Interviewer: What is the target, and where does the binder sit?

Designer: It is a DUF3168 domain-containing protein from Brachybacterium, or possibly one domain of it. The binder, a nanobody, lies across two helical stretches and nearby loops. All structures and binding effects here come from computation, not measurement.

Interviewer: The target sequence is: MGFANAQGLVNAHLSEATGLRCVTTIPTTRPDRFVRTIRTGGFLANGVTDVARLTFECWAKSKIDAQADAQQVRAAMLALRGVTLSGVKVHRVEEISAPMDSPDSDSSTPRYVLTHEVYLRGTHRKGQ

The starting nanobody is: EVQLVESGGGLVQAGGSLRLSCVASGITIEDNTVAWYRQPPGNERDWVATIHKRFIIYADSVKGRFTVSRDNAKNTLYLQMNSLEPEDTATYYCWDRKDNIWGQGTLVTVSS

Predicted structure:
């Protein structure tokens, strides 16, 4: 039973669905406005389902923009239920935390943060 | 120069409908990320809906009542607003993400 890279799959989906600049690693030249996708945990359910906990940081120059971007990420995530991403079906999406005002503690850069769990079925491994 | 011009706002009774238009110049709506926002009187701007490529996403407060479409030949984005509620009263703006350009807005007033 093999499991997909949930962080990478979801990050790519968010980029396509929202048009926002979505990254899994912050570039050396940090953009003024972007979304960072982080796998913050999860577990294996029933031996066959990866439950990936994903946190999204929506960074912007203003609180209004960060909040607006977080709402777009939330909408794209809630619409993901039943969608197939690169051959991997997303069976379920659970909202763990709605967008929360959480500015960066070091720089006070405006940022909203939200968390979802996505349920991905393991795939049958060929040639094993 | 990028310009966005909204129109179609007005006074409507609760339960009614309006269709807003956003005509773009200097960009092609089909090739860009364009969004609808609204600013209720005395409040901050709220995101309403975004269109990017084949994807359209909506804020929870409008999902099922509002529909975004575009006419690529006219380079125009539409917002069809149905089942309007007094809480939908706001100035509605379209926004071009790439250039961070806002239109001047069109006022929608929903009376009870």
């Amino acid at each position: 039973m093999g499991f997909a890279n949930a962080q990478g799959l979801v990050n790519a989906h968010l980029s396509e669905a929202t048009g926002l600049r979505c990254v899994t690693t912050i570039p050396t030249t940090r953009p003024d406005r972007f979304v960072r996708t982080i796998r913050t945990g999860g577990f294996l359910a029933n031996g066959v389902t990866d439950v990936a906990r994903l946190t999204f940081e929506c960074w912007a120059k203003s609180k209004i923009d960060a909040q607006a971007d977080a709402q777009q990420v939330r909408a794209a995530m809630l619409a993901l239920r039943g969608v197939t991403l690169s051959g991997v079906k997303v069976h379920r999406v659970e909202e763990i935390s709605a967008p929360m005002d959480s500015p960066d503690s070091d720089s006070s850069t405006p940022r909203y943060v939200l968390t979802h769990e996505v349920y991905l079925r393991g795939t049958h491994r060929k040639g094993q | 120069e990028v310009q966005l011009v909204e129109s179609g706002g007005g006074l409507v009774q609760a339960g009614g409908s309006l269709r807003l238009s956003c005509v773009a110049s200097g960009i092609t709506i089909e090739d860009n990320t364009v969004a609808w926002y609204r600013q209720p009187p005395g409040n901050e701007r709220d995101w309403v809906a975004t269109i990017h490529k084949r994807f359209i996403i909506y804020a929870d407060s409008v999902k099922g009542r509002f529909t975004v479409s575009r006419d690529n030949a006219k380079n125009t984005l539409y917002l069809q607003m149905n089942s309007l509620e007094p809480e939908d009263t706001a100035t509605y703006y379209c926004w071009d993400r790439k250039d961070n350009i806002w239109g001047q807005g069109t006022l929608v007033t929903v009376s009870s």

Numbering is sequential along each chain, with no antibody scheme. What does F55E+I57A+R97S do to the binder?

Designer: Originally, F55 rests against target E16 and A17, I57 against target T18 and Q72, and R97 against target L20, near the target's positive R33. This candidate is far inferior by the score, with no reliable pose. Lost packing may be responsible, but the three substitutions cannot be separated.

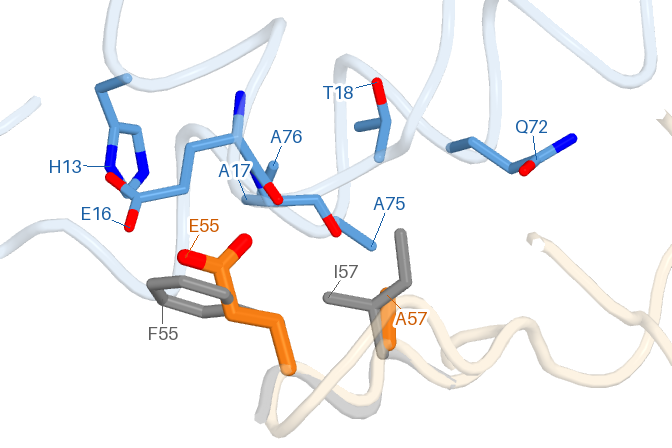
I57A and F55E are overlaid on the earlier pose near target E16, A17, T18 and Q72, with old side chains gray, new ones orange and target residues blue. These views use one predicted model apiece and draw its polar contacts as dashes; the text follows the consensus of the predictions, so the two can differ.

Interviewer: What about H52S?

Designer: H52, in CDR2, touches target E16, T18 and G19. The score is about level, so the parent sequence, meaning the best design so far, stays. Serine hydrogen-bonds to the backbone of target E16, while contacts elsewhere are both gained and lost, perhaps cancelling out.

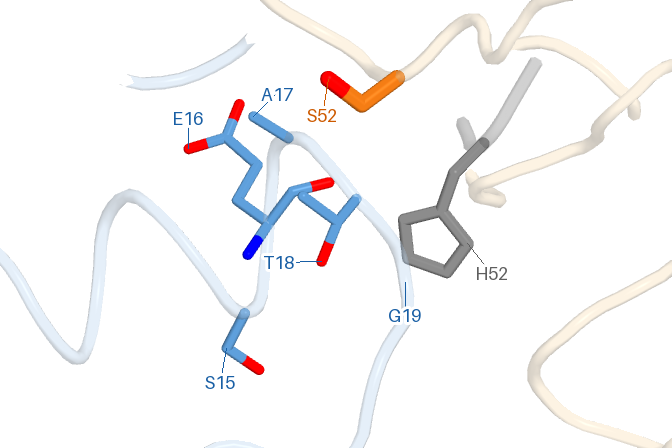
H52S is shown beside target E16, T18 and G19.

Interviewer: And R54V?

Designer: R54 forms a salt bridge with target E16. With valine, the candidate is far inferior by the score. It cannot be placed with confidence, which suggests that a positive partner for that glutamate helps anchor CDR2.

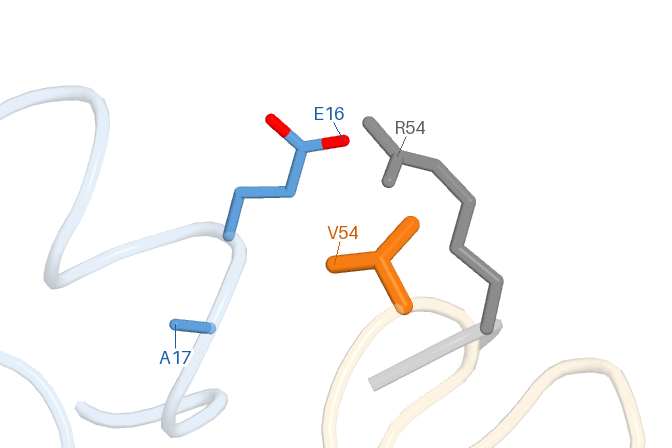
R54V appears with target E16 and A17.

Interviewer: How does F55V+I57S+Y58S fare?

Designer: F55 and I57 cover target E16 through T18 and Q72, while Y58 grazes target A75. By the score, the result is inferior. The pose shifts: V55 meets target A75 and A76, S57 meets target Q71 and Q72, and the framework loses packing against target I64, A68 and Q72. The smaller side chains may fail to hold the original alignment.

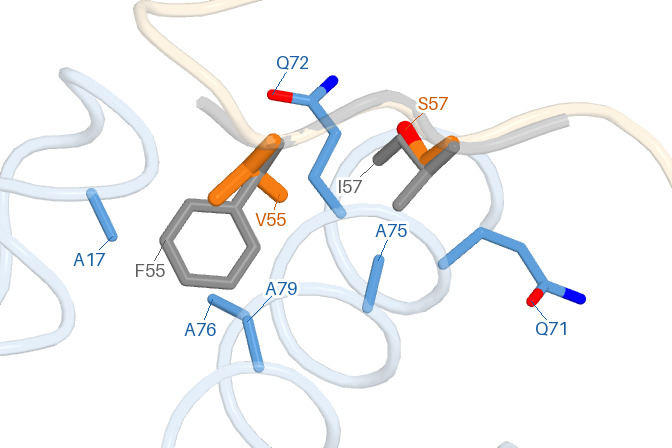
I57S and F55V are shown near target Q71, Q72, A75 and A76, with the old binder overlaid on the new pose.

Interviewer: What happens with T33V+I57E+R97G?

Designer: T33, in CDR1, brushes target T18 and G19; I57 contacts target T18 and Q72, and R97 target L20. The combination is far inferior by the score, and no dependable pose emerges. A charge at a packing position or the loss of arginine could each contribute.

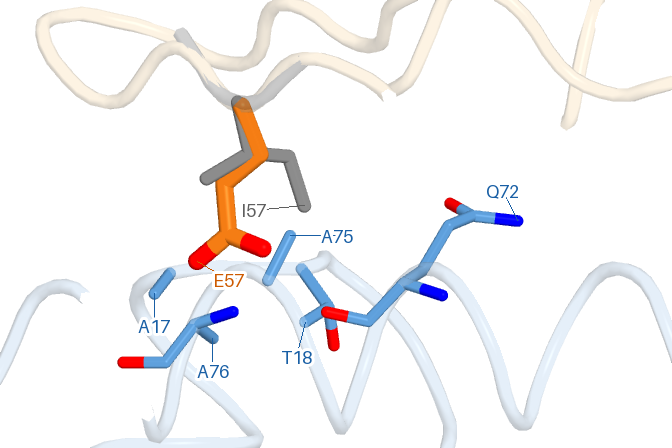
I57E is overlaid on the earlier pose near target T18, Q72 and A75.

Interviewer: What about N100D?

Designer: N100, in CDR3, has no stable contact with the target. This candidate is superior by the score and becomes the parent sequence. Aspartate has no stable contact either, so the contacts do not explain the gain.

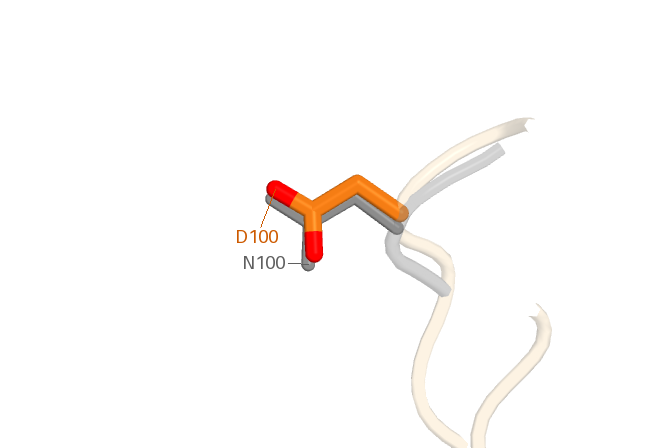
N100D is shown with no target residue close enough to draw.

Interviewer: And I29V+T33A+I57L?

Designer: I29 makes no lasting contact, T33 skims target T18 and G19, and I57 leans on target T18 and Q72. The score rates this superior, and all three substitutions join the parent sequence. L57 touches target A17, T18, A75 and A76, and binder H52 gains a hydrogen bond to the backbone of target E16. Leucine plausibly suits this largely nonpolar patch spanning both helices, though its contribution is not isolated.

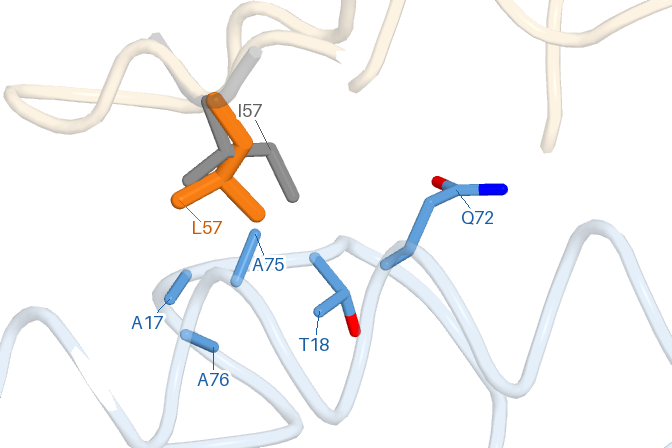
I57L sits among target A17, T18, Q72, A75 and A76.

Interviewer: What does F55W+Y58D+R97K do?

Designer: F55 now lies against target H13, E16 and A17, Y58 grazes target A75, and R97 contacts target G19 and L20. The candidate roughly ties by the score and is not kept. W55 additionally reaches target A79 and V83 and hydrogen-bonds to E16, while K97 hydrogen-bonds to target Q72 and the T18 backbone. Keeping an aromatic ring and a positive charge may explain the tolerance, but the new contacts bring no net gain.

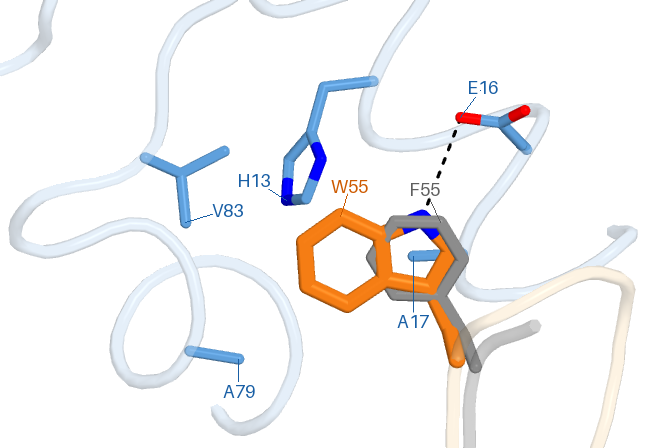
F55W is drawn with target H13, E16, A17, A79 and V83.

Interviewer: How about I56Q?

Designer: I56 is in CDR2 but has no consistent target contact. The score is essentially unchanged, and isoleucine stays. Glutamine finds no partner either, which probably explains why its polarity matters little.

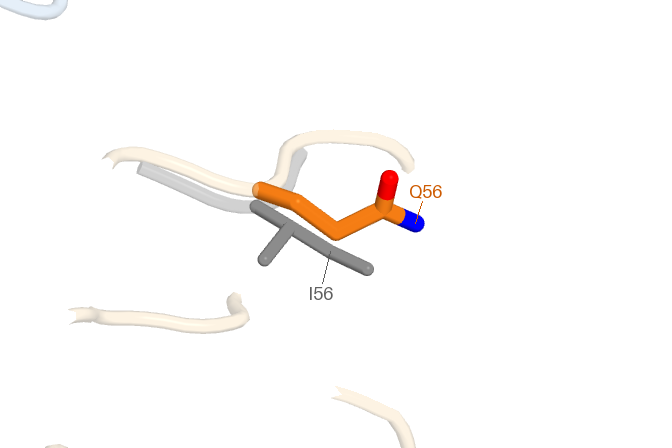
I56Q appears without any target residue in drawing range.

Interviewer: And R97L?

Designer: R97, in CDR3, lies along target G19 and L20, close to the like charge of target R33. Leucine is far inferior by the score, leaving no trustworthy pose. Removing an apparent repulsion does not help here; the position seems to need a long side chain with a positive, hydrogen-bonding tip.

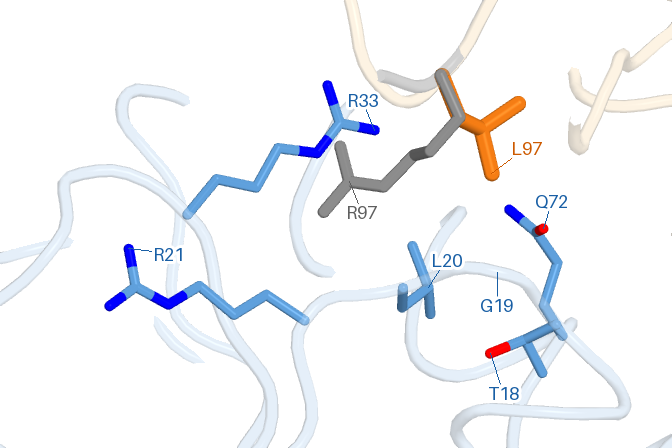
R97L is overlaid on the earlier pose near target G19, L20, R33 and Q72.

Interviewer: What does F55L give?

Designer: The F55 ring covers target H13, E16 and A17. By the score, this candidate is inferior. Leucine keeps the latter two contacts but loses the histidine, suggesting that a broad aromatic face covers this helix better than a branched aliphatic chain.

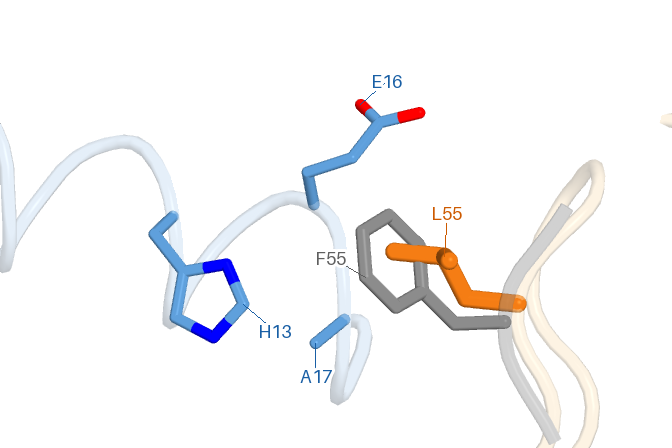
F55L is shown against target H13, E16 and A17.

Interviewer: What about H52Y+K53R+F55I?

Designer: All three original residues engage target E16: H52 bonds to its backbone, K53 forms a salt bridge, and F55 presses against it. This set is far inferior by the score and has no convincing placement. The charge is preserved, so crowding by tyrosine or loss of the F55 ring may be responsible, though arginine's different shape could also matter.

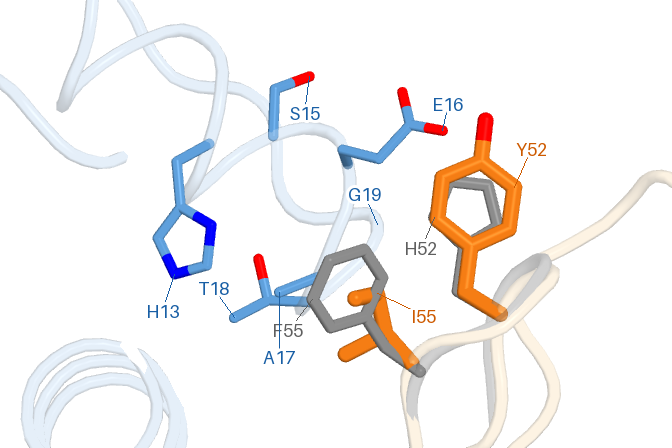
H52Y and F55I are overlaid on the earlier pose near target H13, E16, A17 and G19.

Interviewer: And A33D+K53Y+A59V?

Designer: A33 lightly touches target T18 and G19, K53 pairs with target E16, and A59 has no persistent contact. The score marks the candidate far inferior, and its pose is uncertain. Tyrosine cannot replace the salt bridge, and aspartate may be poorly accommodated beside the target loop.

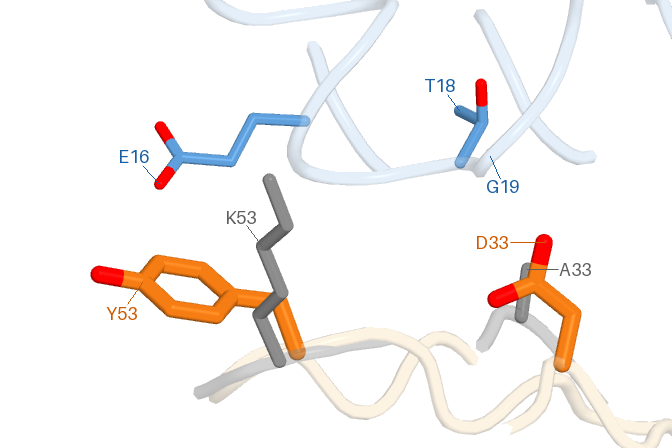
K53Y and A33D appear with target E16, T18 and G19.

Interviewer: What does K53I do alone?

Designer: K53 both leans on target E16 and pairs with its charge. Isoleucine is inferior by the score. It keeps the packing, while binder R54 takes over the salt bridge, which may soften the loss without fully replacing lysine.

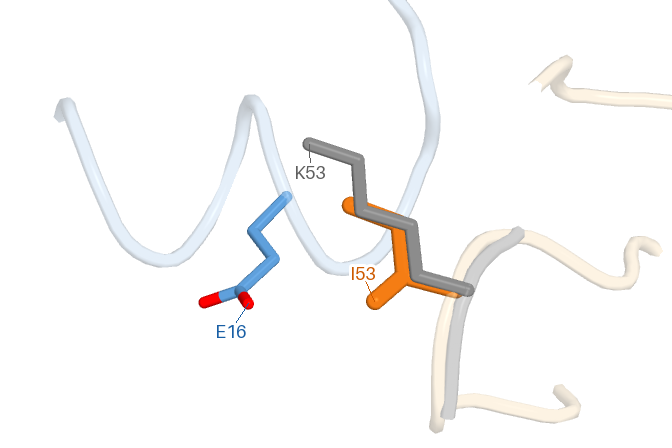
K53I is shown next to target E16.

Interviewer: How does T50A+K53E+F55D fare?

Designer: T50 hydrogen-bonds to target Q72, K53 pairs with target E16, and F55 covers that same glutamate and its neighbours. Against the parent sequence, this is far inferior by the score, without a reliable pose. Two acids near target E16 probably repel it, and the missing hydroxyl and ring may add to the cost.

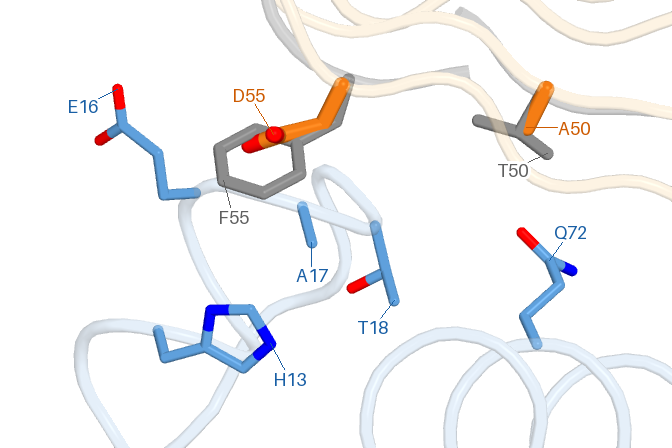
F55D and T50A are overlaid on the earlier pose near target H13, E16 and Q72.

Interviewer: What about D99T?

Designer: D99, in CDR3, makes no sustained target contact. The candidate is superior by the score, and the substitution is kept. Threonine makes none either, but binder R97 gains a salt bridge with target D69 and a hydrogen bond to target Q72. Removing a nearby negative charge may free the arginine to engage the target.

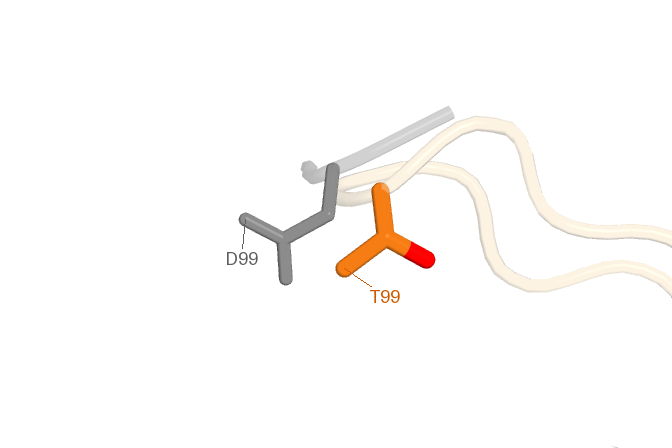
D99T is shown with no target residue near enough to include.

Interviewer: Which design is best overall?

Designer: The one carrying I29V+T33A+I57L+D99T+N100D. It is far superior to the start by the score, and its interface is predicted with confidence.

Its sequence is: EVQLVESGGGLVQAGGSLRLSCVASGITVEDNAVAWYRQPPGNERDWVATIHKRFILYADSVKGRFTVSRDNAKNTLYLQMNSLEPEDTATYYCWDRKTDIWGQGTLVTVSS

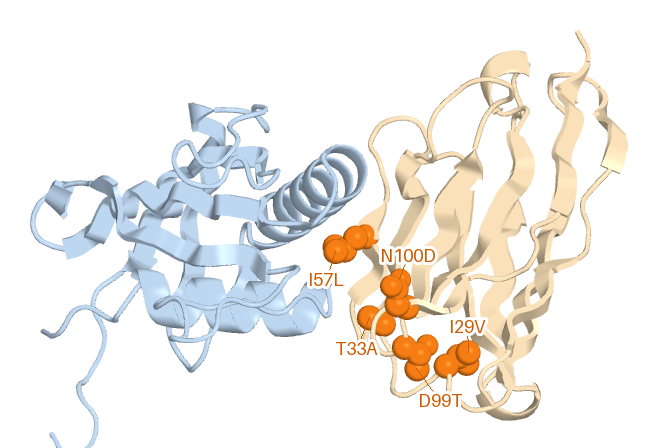
The final complex has the target in pale blue and the binder in pale orange, with side chains that differ from the start as orange spheres.

Interviewer: What does this target want from a binder?

Designer: The predictions favor a CDR2 that surrounds target E16. Binder K53 supplies the positive charge, H52 bonds to the target backbone, and an aromatic residue at 55 covers target H13, E16 and A17. Serine is tolerated at binder position 52 in the starting design. Binder R54 is worth keeping, although K53 holds the final salt bridge. At 57, leucine appears to suit the patch between the helices, though it arrives with other substitutions.

In CDR3, they favor a long, positive residue at 97, reaching from the target loop to D69 and Q72, with threonine over aspartate at binder position 99. Aspartate at 100 helps for reasons that remain unclear.

The rest of the modelled interface pairs binder Y37, E44 and W47 with the target helix from I64 to Q72, binder T50 with target Q72, binder D60 with target R74, and binder W95 with target R33. None of these is tested alone.

The predictions argue against aliphatic replacements at binder positions 53, 54, 55 and 97. Acids at 53, 55 or 57 and small side chains at 57 also look unfavorable, although that evidence comes only from combined substitutions.